Biochemist: A helix of the target presents a tyrosine to this 63-residue minibinder. The target is an archaeal DUF4365 domain-containing protein.

Target sequence: MKLLDLIHVNANDVKDLNEYESARLLDKLFRYEFENNSLEVSCLTFSSDPKIKDQGIDAVITKALPTGLNILPAGISIFQFKASKQVFNVKKEFCKKSLANNEWYLKPLLKEFLEKGATYVLINTREVWNYAQKEDRKKKIKNELNKIDNELEFPIEIYTAEKFRRNILK

Starting binder: GRVEAIKAITVDEDALENDPETQARVERKIRKGIERAKREGLDLEIFLIYDDDRVTIYAFLED

This is the structural model for those sequences.
């Protein structure tokens, strides 16, 4: 058996990772890319930071990357990590409900980044979506948010499990 | 937990499947990682990201 068969052809997919394991893996990848490209790690913030907790953001890149780096788009970016096949609820993920008038509004920090031109990146390591399914999801997200803020415009990238393979050699 | 990254390598996916020189280069890198992991009592995690016709191979050494 060739070594490459162990790491490429027979590698485990990431679909068995839970949300915590997926987030930790992505944390390692993001930090490696920043260090390898001499980017300021202070521009990379993860959901353990109180500033972005409860804002529907699992990670944010606050300073524009000059070029894309694999799953990291050029520019500024906000990330949401999912390890679930449950239906994605756009209002629950992007919005809060006002106590004063019972109306939905965009989470303030998320809105701030999107208005600055951030790319919204959804990574769901439990799903496998083809091109058409990803485009339909992007359209649904934009349509739902346009009902709440009809002037909001932002790029969306979606990555699912087929993008990644993994093996742990003990 | 300690985590240390070995420098990633990016190759054409077709070359990884079909080009013996590319295969040998990647195997040498991974074999060195395996040997180091054994020597230091660590696990070696190999991670691949596919983007267009390229694949990037990351290697992490972990407790």
């Amino acid at each position: 058996m060739k070594l490459l068969d162990l790491i490429h052809v027979n590698a485990n997919d990431v679909k068995d990772l839970n949300e915590y394991e997926s987030a930790r893996l992505l944390d390692k990848l993001f930090r490696y890319e920043f260090e390898n490209n001499s980017l300021e790690v202070s521009c990379l913030t993860f959901s353990s930071d109180p500033k972005i907790k409860d804002q529907g953001i699992d990670a944010v890149i606050t300073k524009a990357l000059p070029t894309g780096l694999n799953i990291l788009p050029a520019g500024i970016s906000i990330f949401q990590f999912k390890a679930s096949k449950q239906v994605f609820n756009v209002k629950k993920e992007f919005c809060k409900k006002s106590l004063a008038n019972n109306e939905w509004y965009l989470k303030p920090l998320l809105k701030e980044f999107l208005e600055k031109g951030a790319t919204y990146v959804l990574i769901n390591t439990r799903e496998v979506w083809n091109y058409a399914q990803k485009e339909d999801r992007k359209k649904k997200i934009k349509n739902e948010l346009n009902k709440i803020d009809n002037e909001l415009e932002f790029p969306i990238e979606i990555y699912t499990a087929e993008k990644f393979r993994r093996n742990i050699l003990k | 937990g300690r985590v240390e990254a070995i420098k990633a390598i990016t190759v054409d996916e077709d070359a990884l499947e079909n080009d013996p020189e590319t295969q040998a280069r990647v195997e040498r890198k991974i074999r060195k990682g395996i040997e180091r992991a054994k020597r230091e009592g660590l696990d070696l995690e190999i991670f691949l990201i596919y983007d267009d016709d390229r694949v990037t191979i990351y290697a992490f050494l972990e407790d």

How do the two meet?

Structural biologist: That tyrosine is the target's Y32, which touches the binder's A5, A8, Y58 and F60. The binder's third strand pairs with the target's K163 to L169, and its second helix rests on the target's L3, L4 and I7. Nothing here is measured in a lab; structures and outcomes alike are computed predictions.

Biochemist: Each trial mutates the best binder so far, the parent sequence. Could I46T with Y58E boost binding?

Structural biologist: No, the pair is predicted to reduce it, and no reliable pose emerges. In the parent, I46 makes a backbone hydrogen bond with the target's N167. Y58, on the fourth strand, packs against the target's L29, Y32 and E33 and hydrogen-bonds to E33 and N70. Glutamate would replace that ring with a negative charge near E33, a plausible cost, though I46T may contribute.

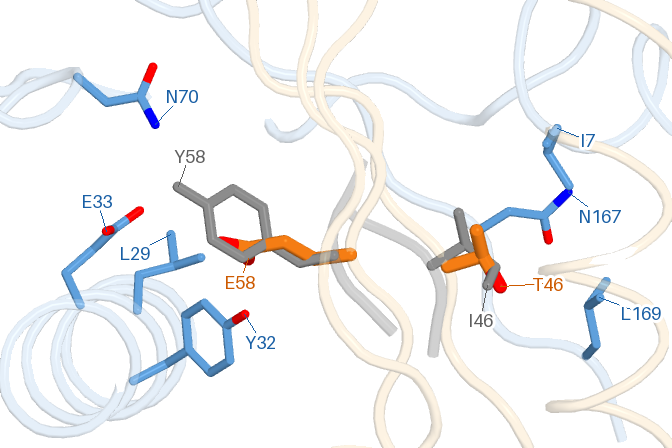
I46T and Y58E overlaid on the parent's pose near target L29, Y32, E33 and N167, with old side chains gray, new ones orange and target residues blue. Each close-up shows one of several predicted models, with close polar atoms joined by dashes; the text follows the consensus of the predictions, so the two can differ.

Biochemist: Would the D43I and E45D variant be a stronger or weaker candidate?

Structural biologist: Stronger, by prediction, so it becomes the parent sequence. Both sit on the third strand. Position 43 only grazes the target's I168, L169 and K170, before and after. D45 keeps the salt bridges to the target's K28 and R166 while giving up packing on I168. The shorter acid evidently reaches both charges, but the contacts don't explain the gain.

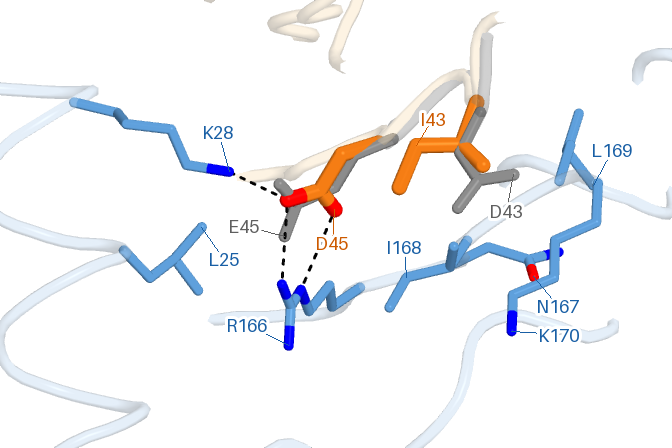
E45D and D43I beside target K28, R166, I168, L169 and K170.

Biochemist: Say whether T56F with F60E hurts or helps.

Structural biologist: It hurts predicted binding badly, leaving no dependable pose. On the parent's fourth strand, T56 scarcely reaches the target's N70, while F60 lies against its K28 and Y32. A carboxylate is probably a poor substitute for that ring, although the added bulk at 56 could also matter.

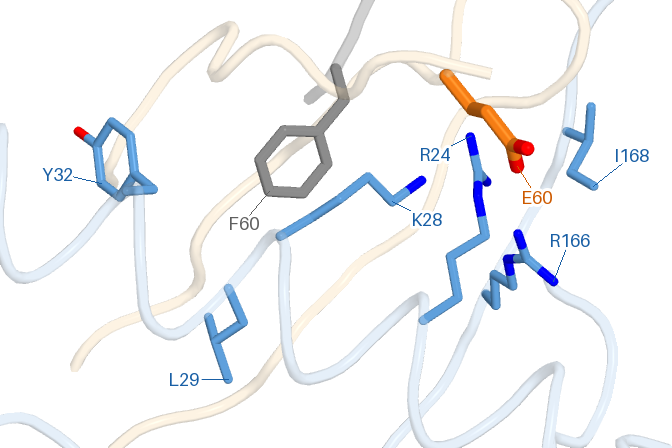
F60E overlaid on the parent's pose near target K28, L29 and Y32.

Biochemist: Is I6W with R31I harmful or helpful to the complex?

Structural biologist: Harmful, in the prediction. Loop position 6 just brushes the target's Y32 with either side chain. On the second helix, I31 packs on the target's L3, which arginine hardly touched, and the binder's F60 gains contact with L29. The added packing leaves the decline unexplained.

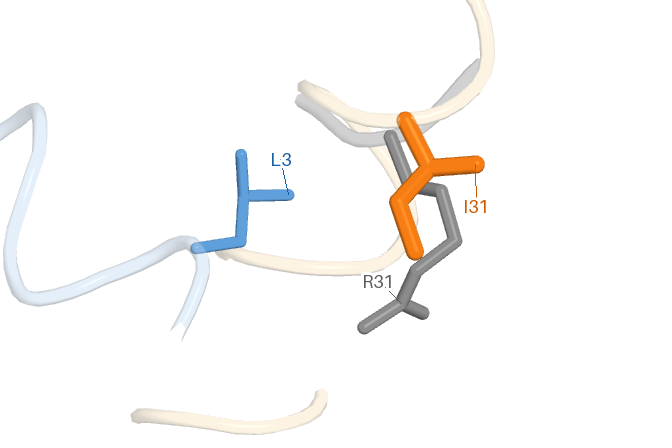
R31I beside target L3.

Biochemist: Does L44F with E62F reduce affinity?

Structural biologist: Yes, predicted affinity falls sharply, and the binder has no convincing placement. The parent's L44 packs on the target's L169 and pairs with its backbone. E62, on the fourth strand, forms salt bridges with the target's R24 and K28. Phenylalanine cannot make those bridges, and a ring at 44 may also fit poorly.

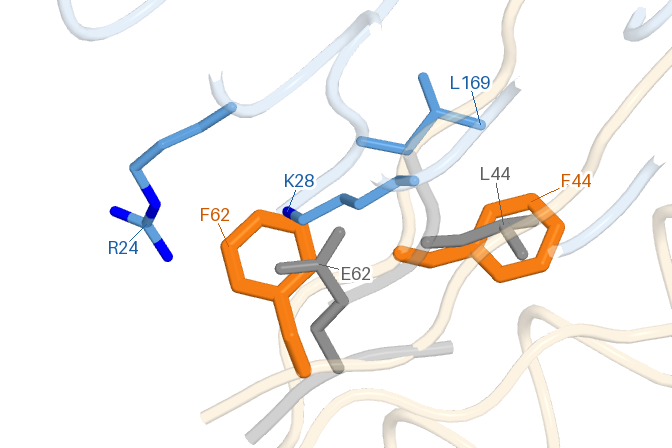
L44F and E62F near target R24, K28 and L169.

Biochemist: Could K7H with E62I boost binding?

Structural biologist: No, predicted binding drops steeply, again without a trustworthy pose. The binder's K7, in a loop, has only marginal contact with the target's Y32 and N36. Isoleucine at 62 removes the acid facing R24 and K28. That loss is shared with the previous trial, making it the likelier cause, though it isn't isolated.

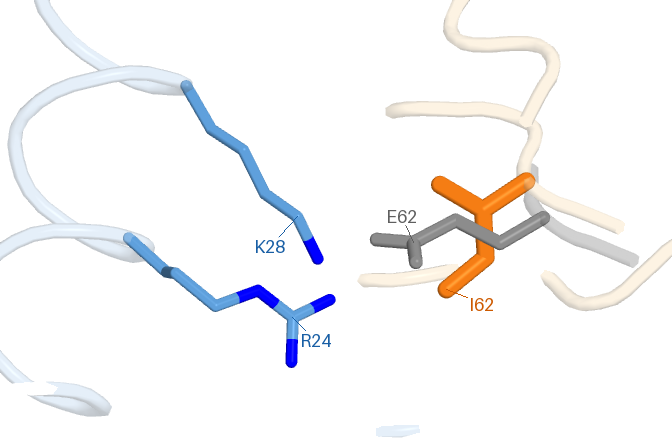
E62I near target R24 and K28.

Biochemist: Would I6L with I49V make a stronger or weaker candidate?

Structural biologist: Stronger, the prediction suggests, and both mutations join the parent sequence. Position 6 still only skims the target's Y32. On the third strand, I49 packed on the target's L29, K163 and F164, whereas V49 touches N70 and F164. The binder's Y50 also loses its contacts with the target's H8. A smaller hydrophobic side chain may settle more easily here, but neither mutation can take sole credit.

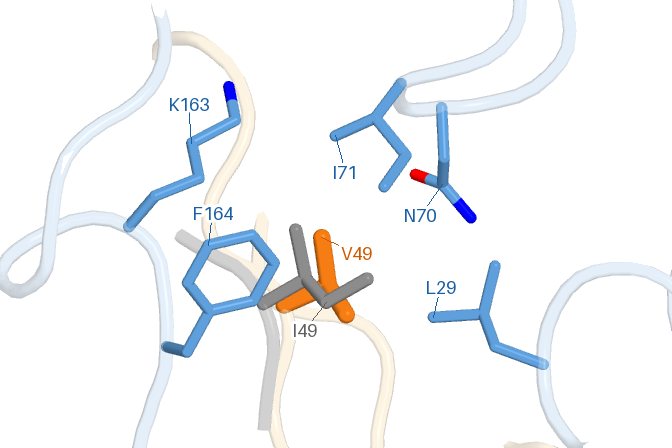
I49V among target L29, N70, K163 and F164.

Biochemist: Say whether A8P hurts or helps.

Structural biologist: It hurts modelled binding severely. The binder's A8 packs on the target's Y32 and hydrogen-bonds to it through the backbone. Proline touches Y32 and N36 but loses the bond, and extra packing by the binder's L16 and F60 doesn't compensate. Proline is bulkier, stiffer and has no backbone NH, so this loop probably fits better with a small, unconstrained residue.

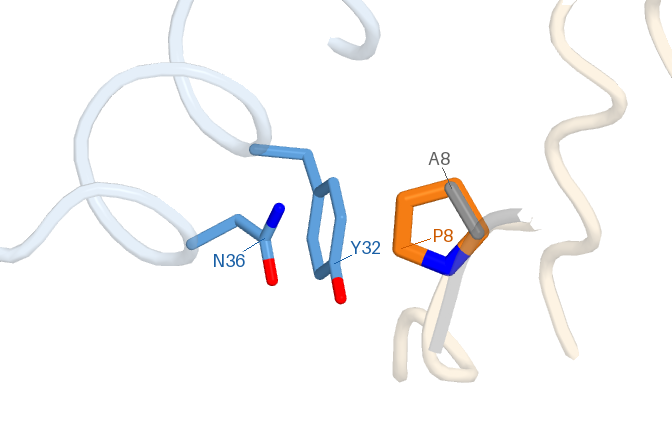
A8P beside target Y32 and N36.

Biochemist: Is Y50M harmful or helpful?

Structural biologist: Very harmful, as computed, with no reliable pose remaining. Y50, on the third strand, hydrogen-bonds through its backbone to the target's K163 and packs on K163 and R165. Methionine offers the same backbone, so I infer that the tyrosine side chain matters, perhaps as a flat surface for those long basic residues.

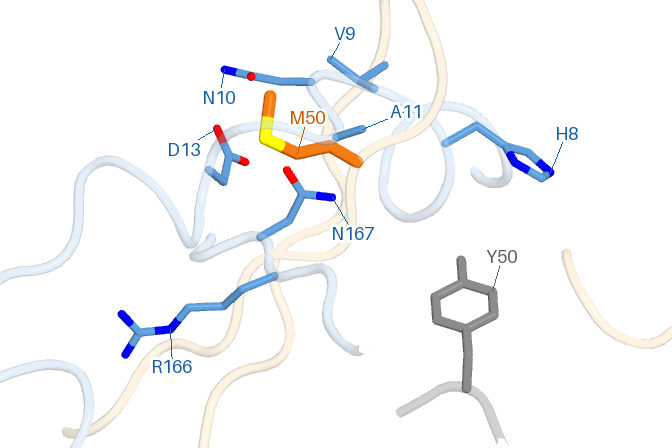
Y50M overlaid on the parent's pose, with target H8, V9, N10, A11 and D13.

Biochemist: Does L16I with D45A reduce affinity?

Structural biologist: Yes, expected affinity decreases greatly. Position 16, in the first helix, trades faint contact with the target's L4 and H8 for faint contact with L4 and I7. A45 loses the salt bridges to K28 and R166 and merely grazes N167 and I168, while the binder's F47 loses packing on L29 and F164. The missing charge is the likelier culprit.

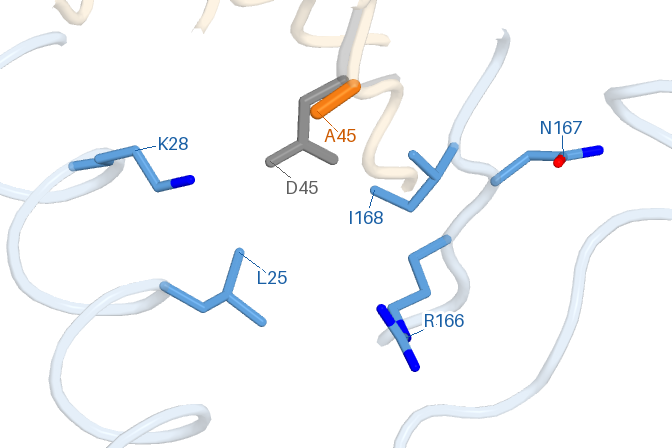
D45A near target K28, R166, N167 and I168.

Biochemist: Could L16A with L44K boost binding?

Structural biologist: No, predicted binding is far weaker, and no credible pose is found. The parent's L16 touches the target only lightly, but L44 rests on the target's L169. Lysine would bring a charge to that hydrophobic contact, while alanine at 16 might loosen the binder's own fold.

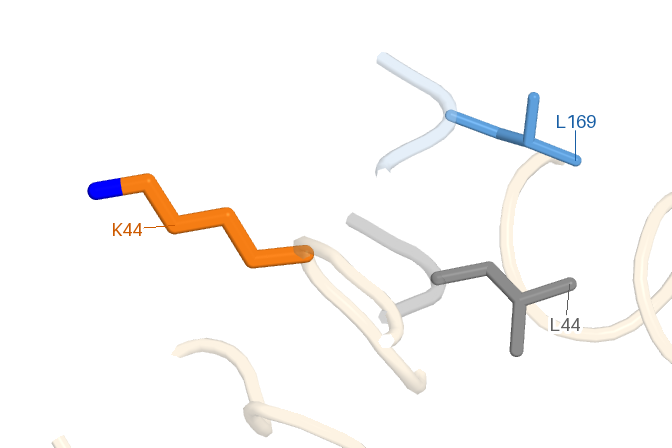
L44K overlaid on the parent's pose beside target L169.

Biochemist: Would Y50F with F60I be a stronger or weaker candidate?

Structural biologist: Much weaker, by prediction, with no placement I can trust. Y50F keeps the ring that packed on the target's K163 and R165 but removes its hydroxyl. F60I replaces the ring lying against K28 with a branched side chain. Either could be responsible, so this doesn't establish that the hydroxyl is needed.

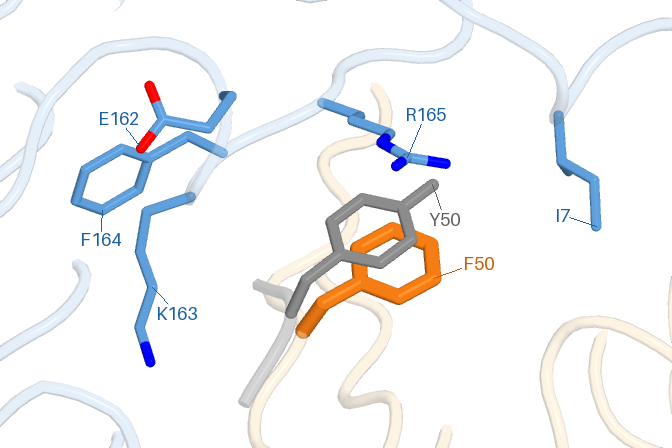
Y50F near target E162, K163, F164 and R165.

Biochemist: Say whether L48V with E62R hurts or helps.

Structural biologist: It hurts predicted binding heavily. On the third strand, V48 keeps leucine's packing on the target's I7 and R165, along with the backbone bond to R165. R62, however, loses the salt bridges to R24 and K28 and puts positive charge near K28 and R166. The binder's V3 and I43 also lose packing. Repulsion is a likely contributor, consistent with an acid suiting position 62.

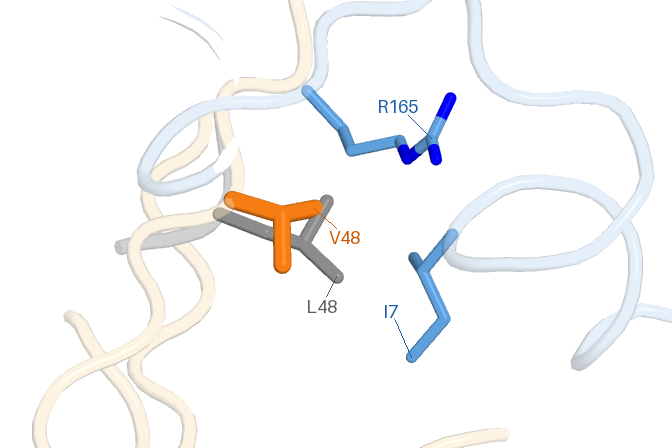
L48V beside target I7 and R165.

Biochemist: Is F47V harmful or helpful?

Structural biologist: Very helpful, in the prediction, and it enters the parent sequence. F47, midway along the third strand, touched the target's L25, L29, F164 and R166. Valine keeps only L25 and L29, but the binder's V49 and F60 now pack on L29 too. Perhaps the ring crowded the interface, and a smaller residue that favors strands lets its neighbors close in.

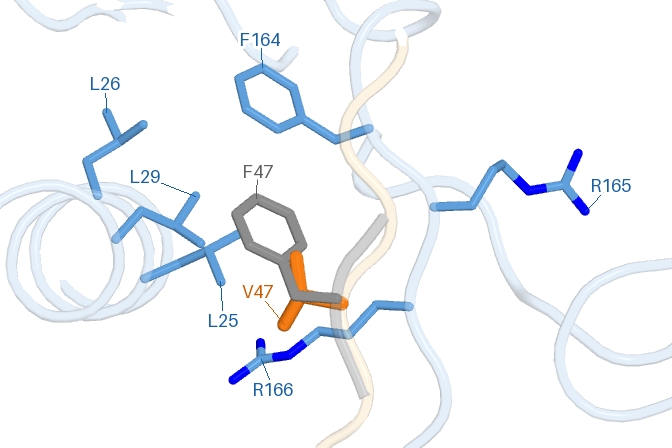
F47V among target L25, L29, F164 and R166.

Biochemist: Does A8F with L44I reduce affinity?

Structural biologist: Yes, computed affinity falls a long way. F8 retains the backbone bond and packing with the target's Y32 and adds N36. I44 retains both kinds of contact with L169, and the binder's L6 even gains a backbone bond to Y32. These contacts don't account for the loss, though strain from bulk at 8 or branching at 44 is possible.

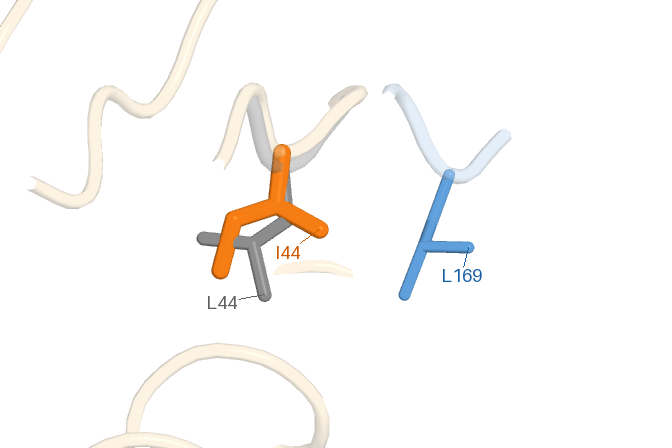
L44I beside target L169.

Biochemist: Could A8P with V49T boost binding?

Structural biologist: No, it is predicted to reduce binding greatly. P8 loses both the bond and the packing with the target's Y32, touching N36 instead. T49 hydrogen-bonds to N70 and keeps F164, but gives up L29 and K163. A8P was already very costly alone, so threonine's own effect is unclear.

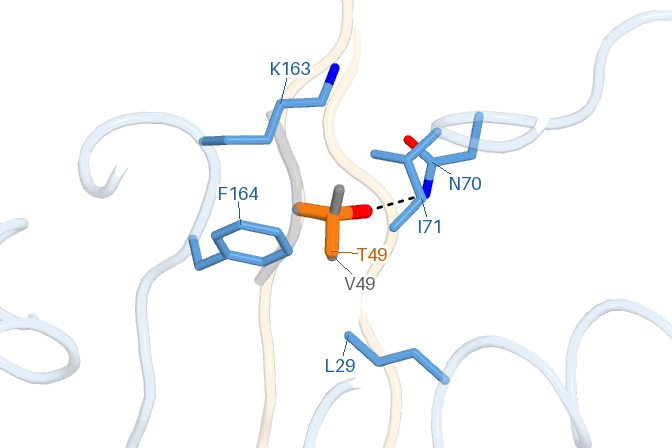
V49T among target L29, N70, K163 and F164.

Biochemist: Would L44H with D45E be a stronger or weaker candidate?

Structural biologist: Weaker, as modelled. H44 keeps its backbone bond with the target's L169 but no longer packs on it. E45, the starting residue restored, keeps the bridges to K28 and R166 and adds packing on R166 and I168. Elsewhere, the binder's I46 gains the target's L6, and I30 loses I7. Lost leucine packing may explain the decline, but the longer acid could contribute.

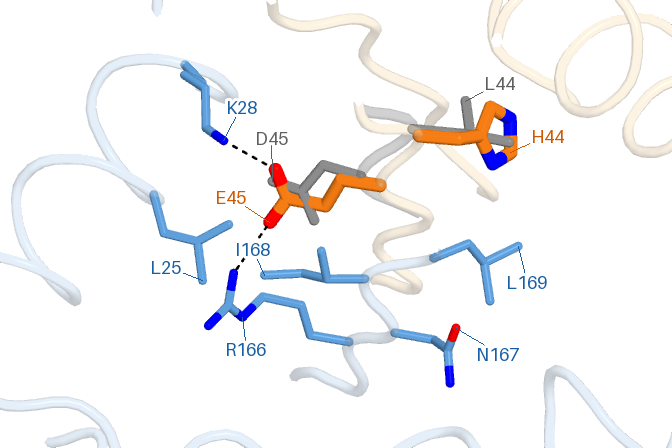
D45E and L44H near target K28, R166, I168 and L169.

Biochemist: Which design comes out best overall?

Structural biologist: The one carrying I6L, D43I, E45D, F47V and I49V. Its modelled interface is confident, and its predicted binding is far better than the starting binder's.

Final sequence: GRVEALKAITVDEDALENDPETQARVERKIRKGIERAKREGLILDIVLVYDDDRVTIYAFLED

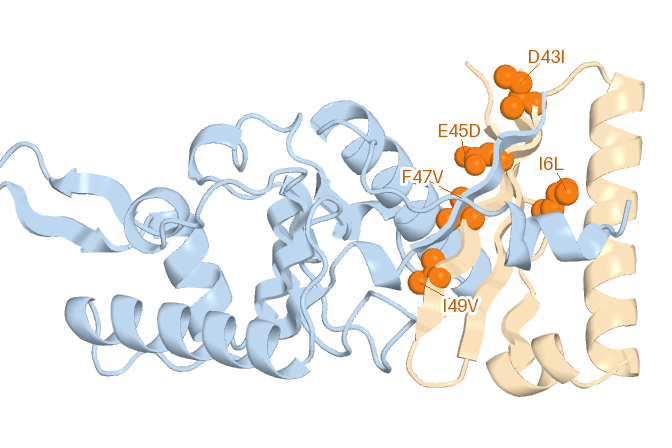
The whole final complex, with the target pale blue, the binder pale orange and side chains that differ from the start as orange spheres.

Biochemist: What does this target want from a binder?

Structural biologist: The predictions favor a strand whose backbone pairs with the target's K163, R165, N167 and L169 through binder positions 50, 48, 46 and 44. Along it they favor leucine at 44, tyrosine at 50, and compact valines at 47 and 49 against the target's L29. Acids at 45 and 62 suit the basic patch of R24, K28 and R166. Alanine at 8 fits beside Y32, and aromatics at 58 and 60 cover that same target helix. The binder's second helix supplies largely hydrophobic contact with L3, L4 and I7.

They argue against proline at 8, a bulky ring at 47, methionine at 50, and losing or reversing the acids' charge. Only the preferences at 8, 47 and 50 rest on single mutations; the others are inferred from paired changes and modelled contacts.